Our target is a DUF424 family protein from Nitrososphaerota.

Here is its sequence: MHVEQNRQSRRLMSEEYAVRKMLYKGSLMVNICDKELLGRTLKEGELEVNISKDYFYEQLMDKEGIIALLKECSIANLVGEKTIENALRLKLASELSIRRIDNVPFLMIFKFTSGY

And here is the starting antibody Fv, with its heavy chain (HC) and light chain (LC) each numbered sequentially: VH: EVQLAESGGGLVQPGGSLRLSCAASGFTFSDDFMHWVRQVTGNGLEWVSTIFIGGFTSYSDSVKGRFTVSRENAKNALFLQINGLRAGDTAVYYCARDRVSGKTPLDLWGRGTLVTVSS VL: DIQMTQSPSSLSASLGDRVTITCRASQTINNKLNWYQQKPGKAPKLLIYGASSLQIGVPSRFSGSGSGTDFTLTISSLQPEDFATYYCQQSYNPAPLTFGQGTRLEIK

This is the structural model for those sequences.
Amino acid sequence: MHVEQNRQSRRLMSEEYAVRKMLYKGSLMVNICDKELLGRTLKEGELEVNISKDYFYEQLMDKEGIIALLKECSIANLVGEKTIENALRLKLASELSIRRIDNVPFLMIFKFTSGY
Amino acid sequence: EVQLAESGGGLVQPGGSLRLSCAASGFTFSDDFMHWVRQVTGNGLEWVSTIFIGGFTSYSDSVKGRFTVSRENAKNALFLQINGLRAGDTAVYYCARDRVSGKTPLDLWGRGTLVTVSS
Amino acid sequence: DIQMTQSPSSLSASLGDRVTITCRASQTINNKLNWYQQKPGKAPKLLIYGASSLQIGVPSRFSGSGSGTDFTLTISSLQPEDFATYYCQQSYNPAPLTFGQGTRLEIK
Repeated sequence: MHVEQNRQSRRLMSEEYAVRKMLYKGSLMVNICDKELLGRTLKEGELEVNISKDYFYEQLMDKEGIIALLKECSIANLVGEKTIENALRLKLASELSIRRIDNVPFLMIFKFTSGY
Repeated sequence: EVQLAESGGGLVQPGGSLRLSCAASGFTFSDDFMHWVRQVTGNGLEWVSTIFIGGFTSYSDSVKGRFTVSRENAKNALFLQINGLRAGDTAVYYCARDRVSGKTPLDLWGRGTLVTVSS
Repeated sequence: DIQMTQSPSSLSASLGDRVTITCRASQTINNKLNWYQQKPGKAPKLLIYGASSLQIGVPSRFSGSGSGTDFTLTISSLQPEDFATYYCQQSYNPAPLTFGQGTRLEIK
């Protein structure tokens, strides 16, 4: 009873995604990550990435919210397994476009060109 | 006074490595895209690499796997690690600012740093 | 990738001439076309952005036009300081950025 209600409440109330919306030359750009990744610093060779609130956090959103943004945006900058799964299910990018940094998946989507 | 200044170029043997730096002064570039563009003497401009917001990066096919772009926002500096150098990598390397919030593209360029790969 | 083709590759002109340089994109880039001037030993300098908007500090003798795939840079009355190489560049797709091969403008 509590387990079922807690799962339902967490699903209905769950905001698992950190989101920041920006404009790039008038086009919508969204930066989305799994919220548990906020504040982490990742390293791979000379590359150092901080998944900072400055880049990824304006608000938290649920899955329905980020799906709407992924459909609307021109550019998407996505970090994390849960975030990227949504873009793959929408067929916005191929798994081959995913880069992993310190075992964290990164995906950048540009909707301005089709890659044929 | 708003400037970009590249450094770290020099003469290197094939297969060698260099680390290029680009120092920004008079502005903060943490919310900007930063580009590396190179130019062989007497030839046109060739895009090399971009670092976007949040540490996302992109590379031209000619340098992918050999070059790594990075930035340290606290130092207001952009870097390009260039490995496995070939004769075709001989060029002047520019860094350029692409203000995300502005309307202008590459509105600020550094003076360039020369990389020469001897045979 | 979006290929940018400039024409002509080089051009000789006299002071006071009207000069026209063209740029064609391999696909529509709407108005996301920029023009740069580069003098020997110097970095490129932004002249025009968004096909037709003059960058601050650029003389009004420079103008740009076009949309879609075909774009033009015009210098209405050539001055001595205008002898340089000119590049178009698309900012429709920021990765990869692509430049035209350049047009060298020389004094006749």

None of these binders has been made or tested, so every structure and binding effect is a prediction.

Let's begin with LC Y92->V, in CDR-L3, where the tyrosine rests against target F112. Per the model, this mutation probably boosts affinity. Valine keeps the F112 contact, while neighbouring LC N93 moves from target T113 to F110 and HC G102 loses a backbone hydrogen bond. A compact hydrophobic side chain may let the loop settle better. This mutant becomes our baseline, the design to beat.

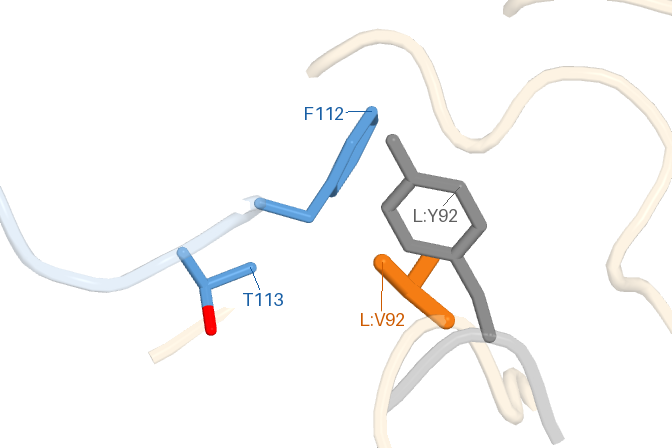
LC Y92->V beside target F112 and T113, with the old side chain gray, the new one orange and target residues blue. These views use one predicted model apiece and draw its polar contacts as dashes; the description keeps to bonds found in a majority of the models.

Now take HC F56->Y with HC D98->V. The phenylalanine, in CDR-H2, lies against target F56, N77, L78, V79, F106, L107 and M108. The aspartate, in CDR-H3, hydrogen-bonds to target Y24 and forms a salt bridge with K25. Predicted binding is far worse than the baseline's. The model cannot place this mutant reliably. Valine can make neither polar interaction, a plausible cost, but two things have changed at once.

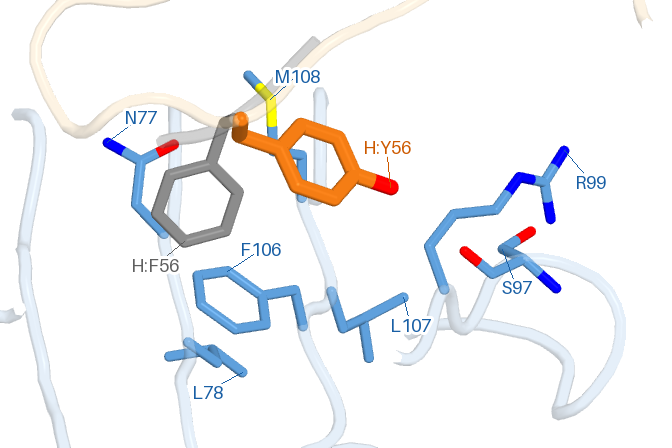
HC F56->Y, overlaid on the earlier pose, near target N77, S97, R99 and F106 to M108.

So what does HC F56->Y do alone, on that same broad patch? In predicted binding, the advantage goes to the baseline. Tyrosine hydrogen-bonds to the backbone of target S97 and meets R99, but leaves target F56 and N77 to V79. In this background, the new bonds apparently don't repay the lost packing. The drop is smaller than before, which suggests that HC D98->V did harm too.

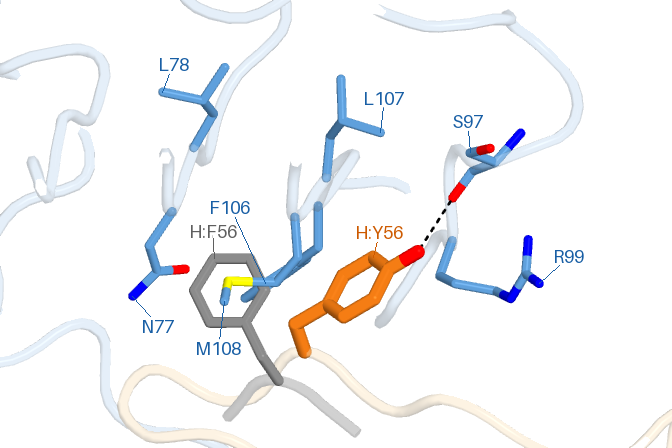
HC F56->Y among target N77, L78, S97, R99 and F106 to M108.

Next come HC D31->S, in CDR-H1, and HC K103->L, in CDR-H3. The old residues only graze target Y55 and K25, respectively. Once these mutations are in, we expect a weaker binder. Serine stays marginal and leucine settles against K25, while HC F56 loses target N77 to V79. That shift may outweigh the gains, though we can't assign it to either mutation.

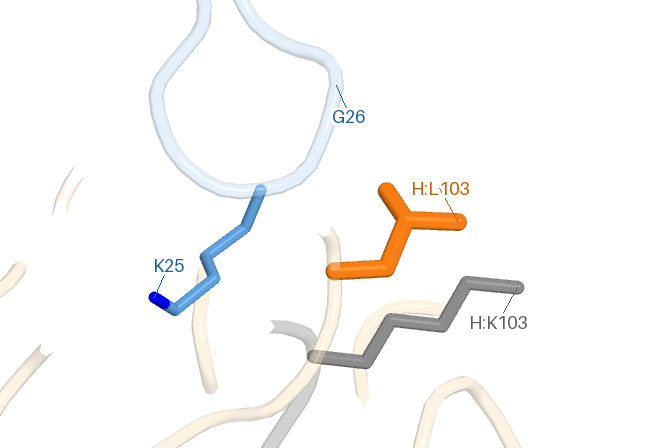
HC K103->L beside target K25 and G26.

Back in CDR-H2 we have HC F52->Y, whose ring sits on target M108 and F110. The model says this probably lowers affinity. The partners are unchanged, so the contacts offer no explanation. Perhaps the hydroxyl gives up water on this greasy surface without gaining a hydrogen bond.

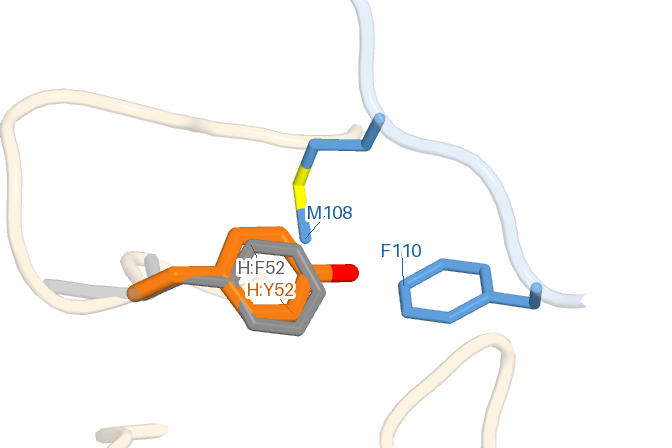
HC F52->Y against target M108 and F110.

Consider HC F33->A, in CDR-H1, where the ring touches target Y24 and M29. Computed binding is far worse than the baseline's. Alanine makes no lasting contact, and HC D98 also stops packing against Y24. The ring likely fills a hydrophobic space and supports the contacts around it.

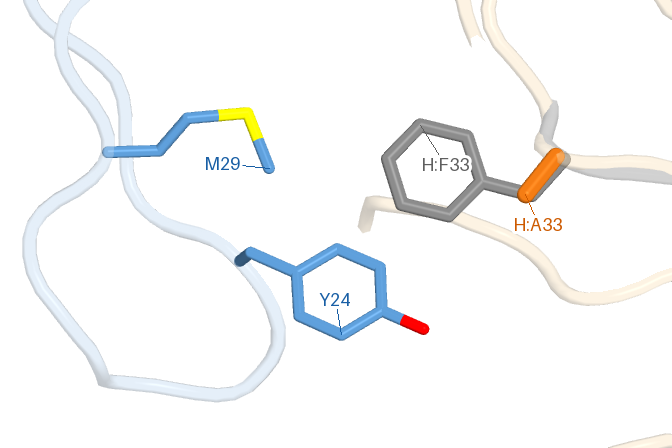
HC F33->A facing target Y24 and M29.

Now we pair HC R99->N with HC T104->K, two CDR-H3 positions that each make a backbone hydrogen bond to target K25. Against the baseline, the predicted advantage lies with the baseline. Both bonds survive and K25 gains others, although LC N93 leaves target F110. The contacts don't settle the cause, but a new lysine so near target K25 could be repelled.

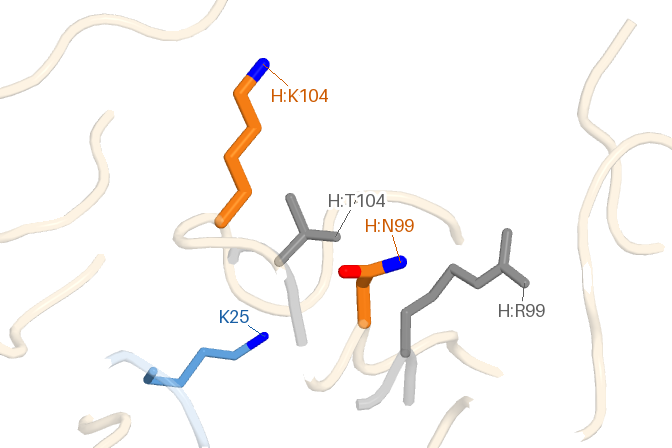
HC R99->N and HC T104->K around target K25.

Over in CDR-L1, LC K32->Y replaces a lysine that just brushes target K25. With it, the modelled binder is neither tighter nor weaker. Tyrosine brushes target F112 instead. One glancing contact for another seems to count for little, and we keep the baseline.

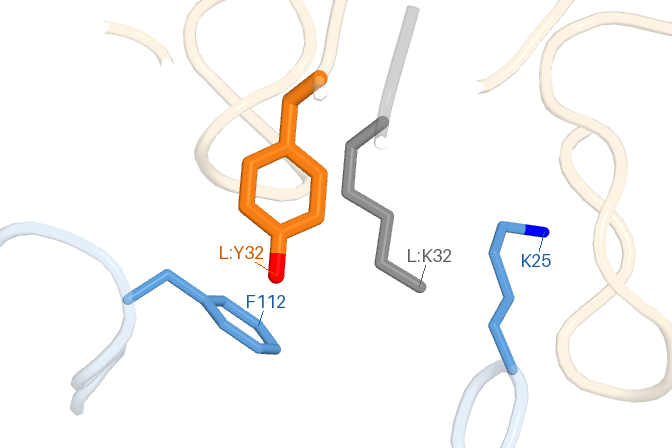
LC K32->Y near target K25 and F112.

Then there is HC S30->D with LC A95->T. The serine, in CDR-H1, makes a backbone hydrogen bond to target Y55, and the alanine, in CDR-L3, skims target F110. Per the model, the pair probably leaves affinity about where it is. Both contacts persist, presumably because neither relies much on the side chain. The baseline stays.

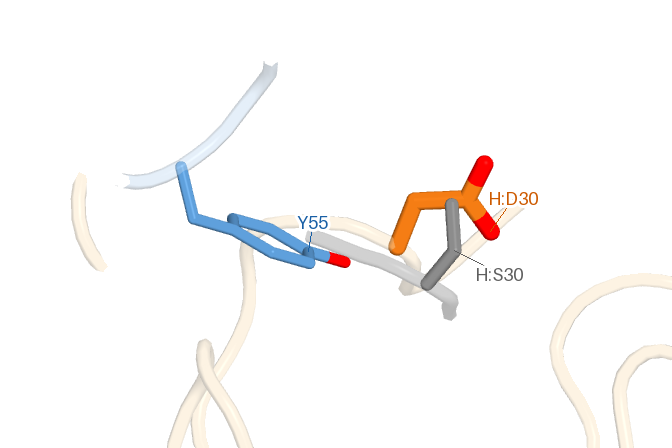
HC S30->D beside target Y55.

This mutant combines HC F33->W, HC D98->H, HC R99->F and LC N93->S. The three old HC residues engage target Y24, K25 and M29, and the asparagine touches target F110. Predicted binding falls far below the baseline's. No trustworthy pose emerges. Three larger rings may crowd the site, and the aspartate's charge is gone, but we can't separate these effects.

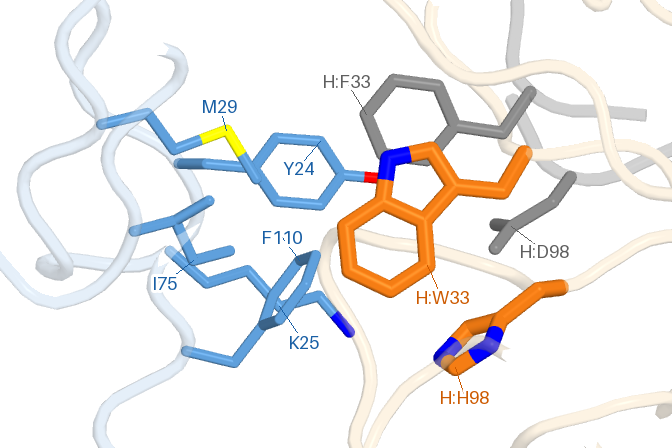
HC F33->W and HC D98->H near target Y24, K25, M29, I75 and F110.

Now try HC D31->W with LC N93->I, LC P94->Y and LC A95->I. The aspartate grazes target Y55. All three LC residues reach target F110, the alanine only just, and the proline also meets Y24 and I75. The computed comparison favors the baseline. Tryptophan spreads over target R20, M22, D54 and Y55, and tyrosine hydrogen-bonds to Y24. But I75 is released, LC I93 shifts to target F112, and LC I95 has no stable partner. Losing the proline may unsettle the loop despite the added contacts.

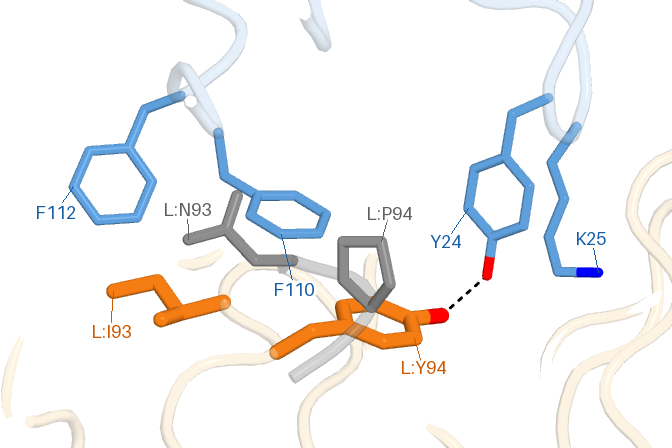
LC P94->Y and LC N93->I, with the old binder overlaid on the new pose, near target Y24, K25, F110 and F112.

Next we have HC S30->A, at the backbone bond to target Y55, and LC V92->I, against target F112. Once they are introduced, the binder is predicted to be weaker. Isoleucine keeps F112, but the Y55 bond disappears and LC N93 leaves target F110. Alanine has the same backbone atoms as serine, so that lost bond suggests a shifted loop. Either mutation could be responsible.

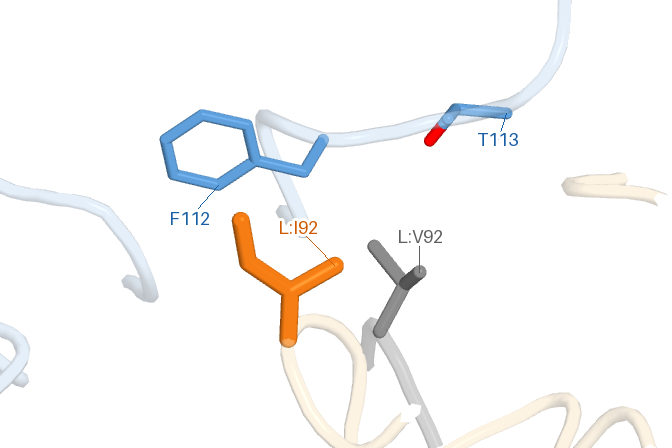
LC V92->I beside target F112 and T113.

Take HC S30->R with HC I53->L. The serine makes that Y55 bond, and the isoleucine, in CDR-H2, nestles against target M22 and Y55. According to the model, the pair probably raises affinity. The partners stay the same, so the contacts don't tell us why. Leucine's branching may fit better, or arginine may suit the nearby acidic target D54. Both go into the new baseline.

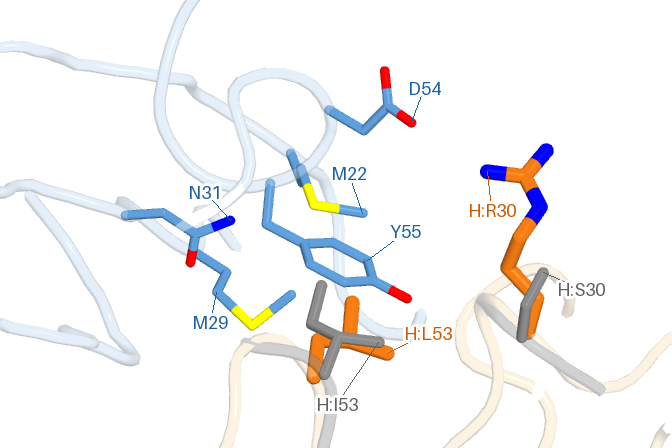
HC I53->L and HC S30->R near target M22, M29, N31, D54 and Y55.

Now we combine HC D31->E, HC F56->Y, HC R99->N and LC K32->Y. Going in, the aspartate grazes target Y55, the phenylalanine covers its broad patch, the arginine makes its backbone bond to target K25, and the lysine has no regular partner. Predicted binding is better than the baseline's.

Glutamate, one carbon longer, forms a salt bridge with target R20. HC Y56 again bonds to the target S97 backbone, asparagine keeps the K25 bond, and LC Y32 now packs against target F112. HC L53 adds target M29 and a backbone bond to N77. On the other side, target R99 loses its bond to HC T57 and lies near the like-charged HC K64.

Notice that, in the earlier predictions, HC F56->Y alone hurts and LC K32->Y alone is neutral. The salt bridge may make the difference, or the background may, but nothing isolates it. We carry all four forward.

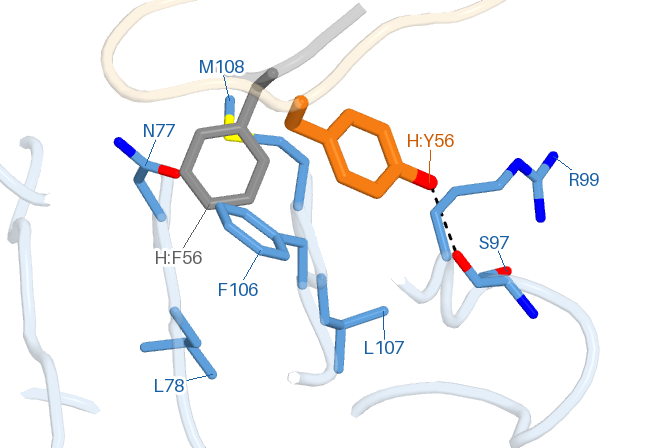
HC F56->Y among target N77, L78, S97, R99 and F106 to M108.

From there we try HC R30->Y, HC Y56->I, LC Y32->L and LC N93->M. The old residues engage, in order, target Y55, the surface around S97 and F106, F112, and F110. In modelled binding, the baseline has a large advantage. HC Y30 adds packing on Y55 and methionine keeps F110. But isoleucine gives up target S97, R99 and L107 while picking up N77, and leucine loses F112. Removing two engaged rings is a likely cost, though the mutations can't be judged separately.

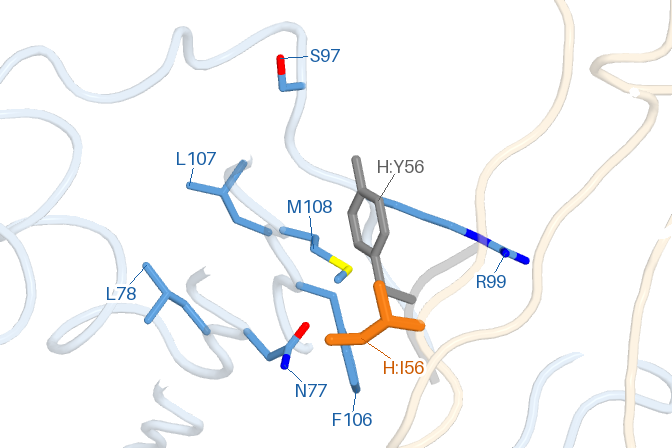
HC Y56->I among target N77, L78, S97, R99 and F106 to M108.

Our best design, then, carries HC S30->R, D31->E, I53->L, F56->Y and R99->N, plus LC K32->Y and Y92->V. It is predicted to bind far better than the start, with a confidently modelled interface.

Here is its sequence: VH: EVQLAESGGGLVQPGGSLRLSCAASGFTFREDFMHWVRQVTGNGLEWVSTIFLGGYTSYSDSVKGRFTVSRENAKNALFLQINGLRAGDTAVYYCARDNVSGKTPLDLWGRGTLVTVSS VL: DIQMTQSPSSLSASLGDRVTITCRASQTINNYLNWYQQKPGKAPKLLIYGASSLQIGVPSRFSGSGSGTDFTLTISSLQPEDFATYYCQQSVNPAPLTFGQGTRLEIK

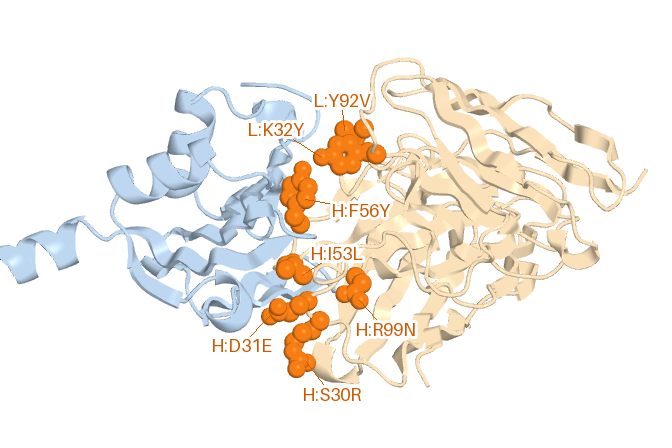
The final complex, with the target pale blue, the binder pale orange and the changed side chains as orange spheres.

So what does this target want? The predictions favor hydrophobic cover for its strands: phenylalanine at HC 33 on target Y24 and M29, phenylalanine at HC 52 on target M108 and F110, and an aromatic ring at HC 56 on target F106 to M108. Whether that ring should be tyrosine seems to depend on the other mutations. They also favor a compact valine at LC 92 against target F112. The best design adds leucine at HC 53 and tyrosine at LC 32, and keeps proline at LC 94, though none is tested alone.

For polar contacts, the favored arrangement has aspartate at HC 98 and the CDR-H3 backbone holding target K25, glutamate at HC 31 reaching target R20, and HC 30 keeping its backbone bond to target Y55.

The predictions argue against stripping the ring from HC 33 or adding a hydroxyl at HC 52 and, less cleanly, against replacing HC D98 or loading bulky residues around target Y24 and K25.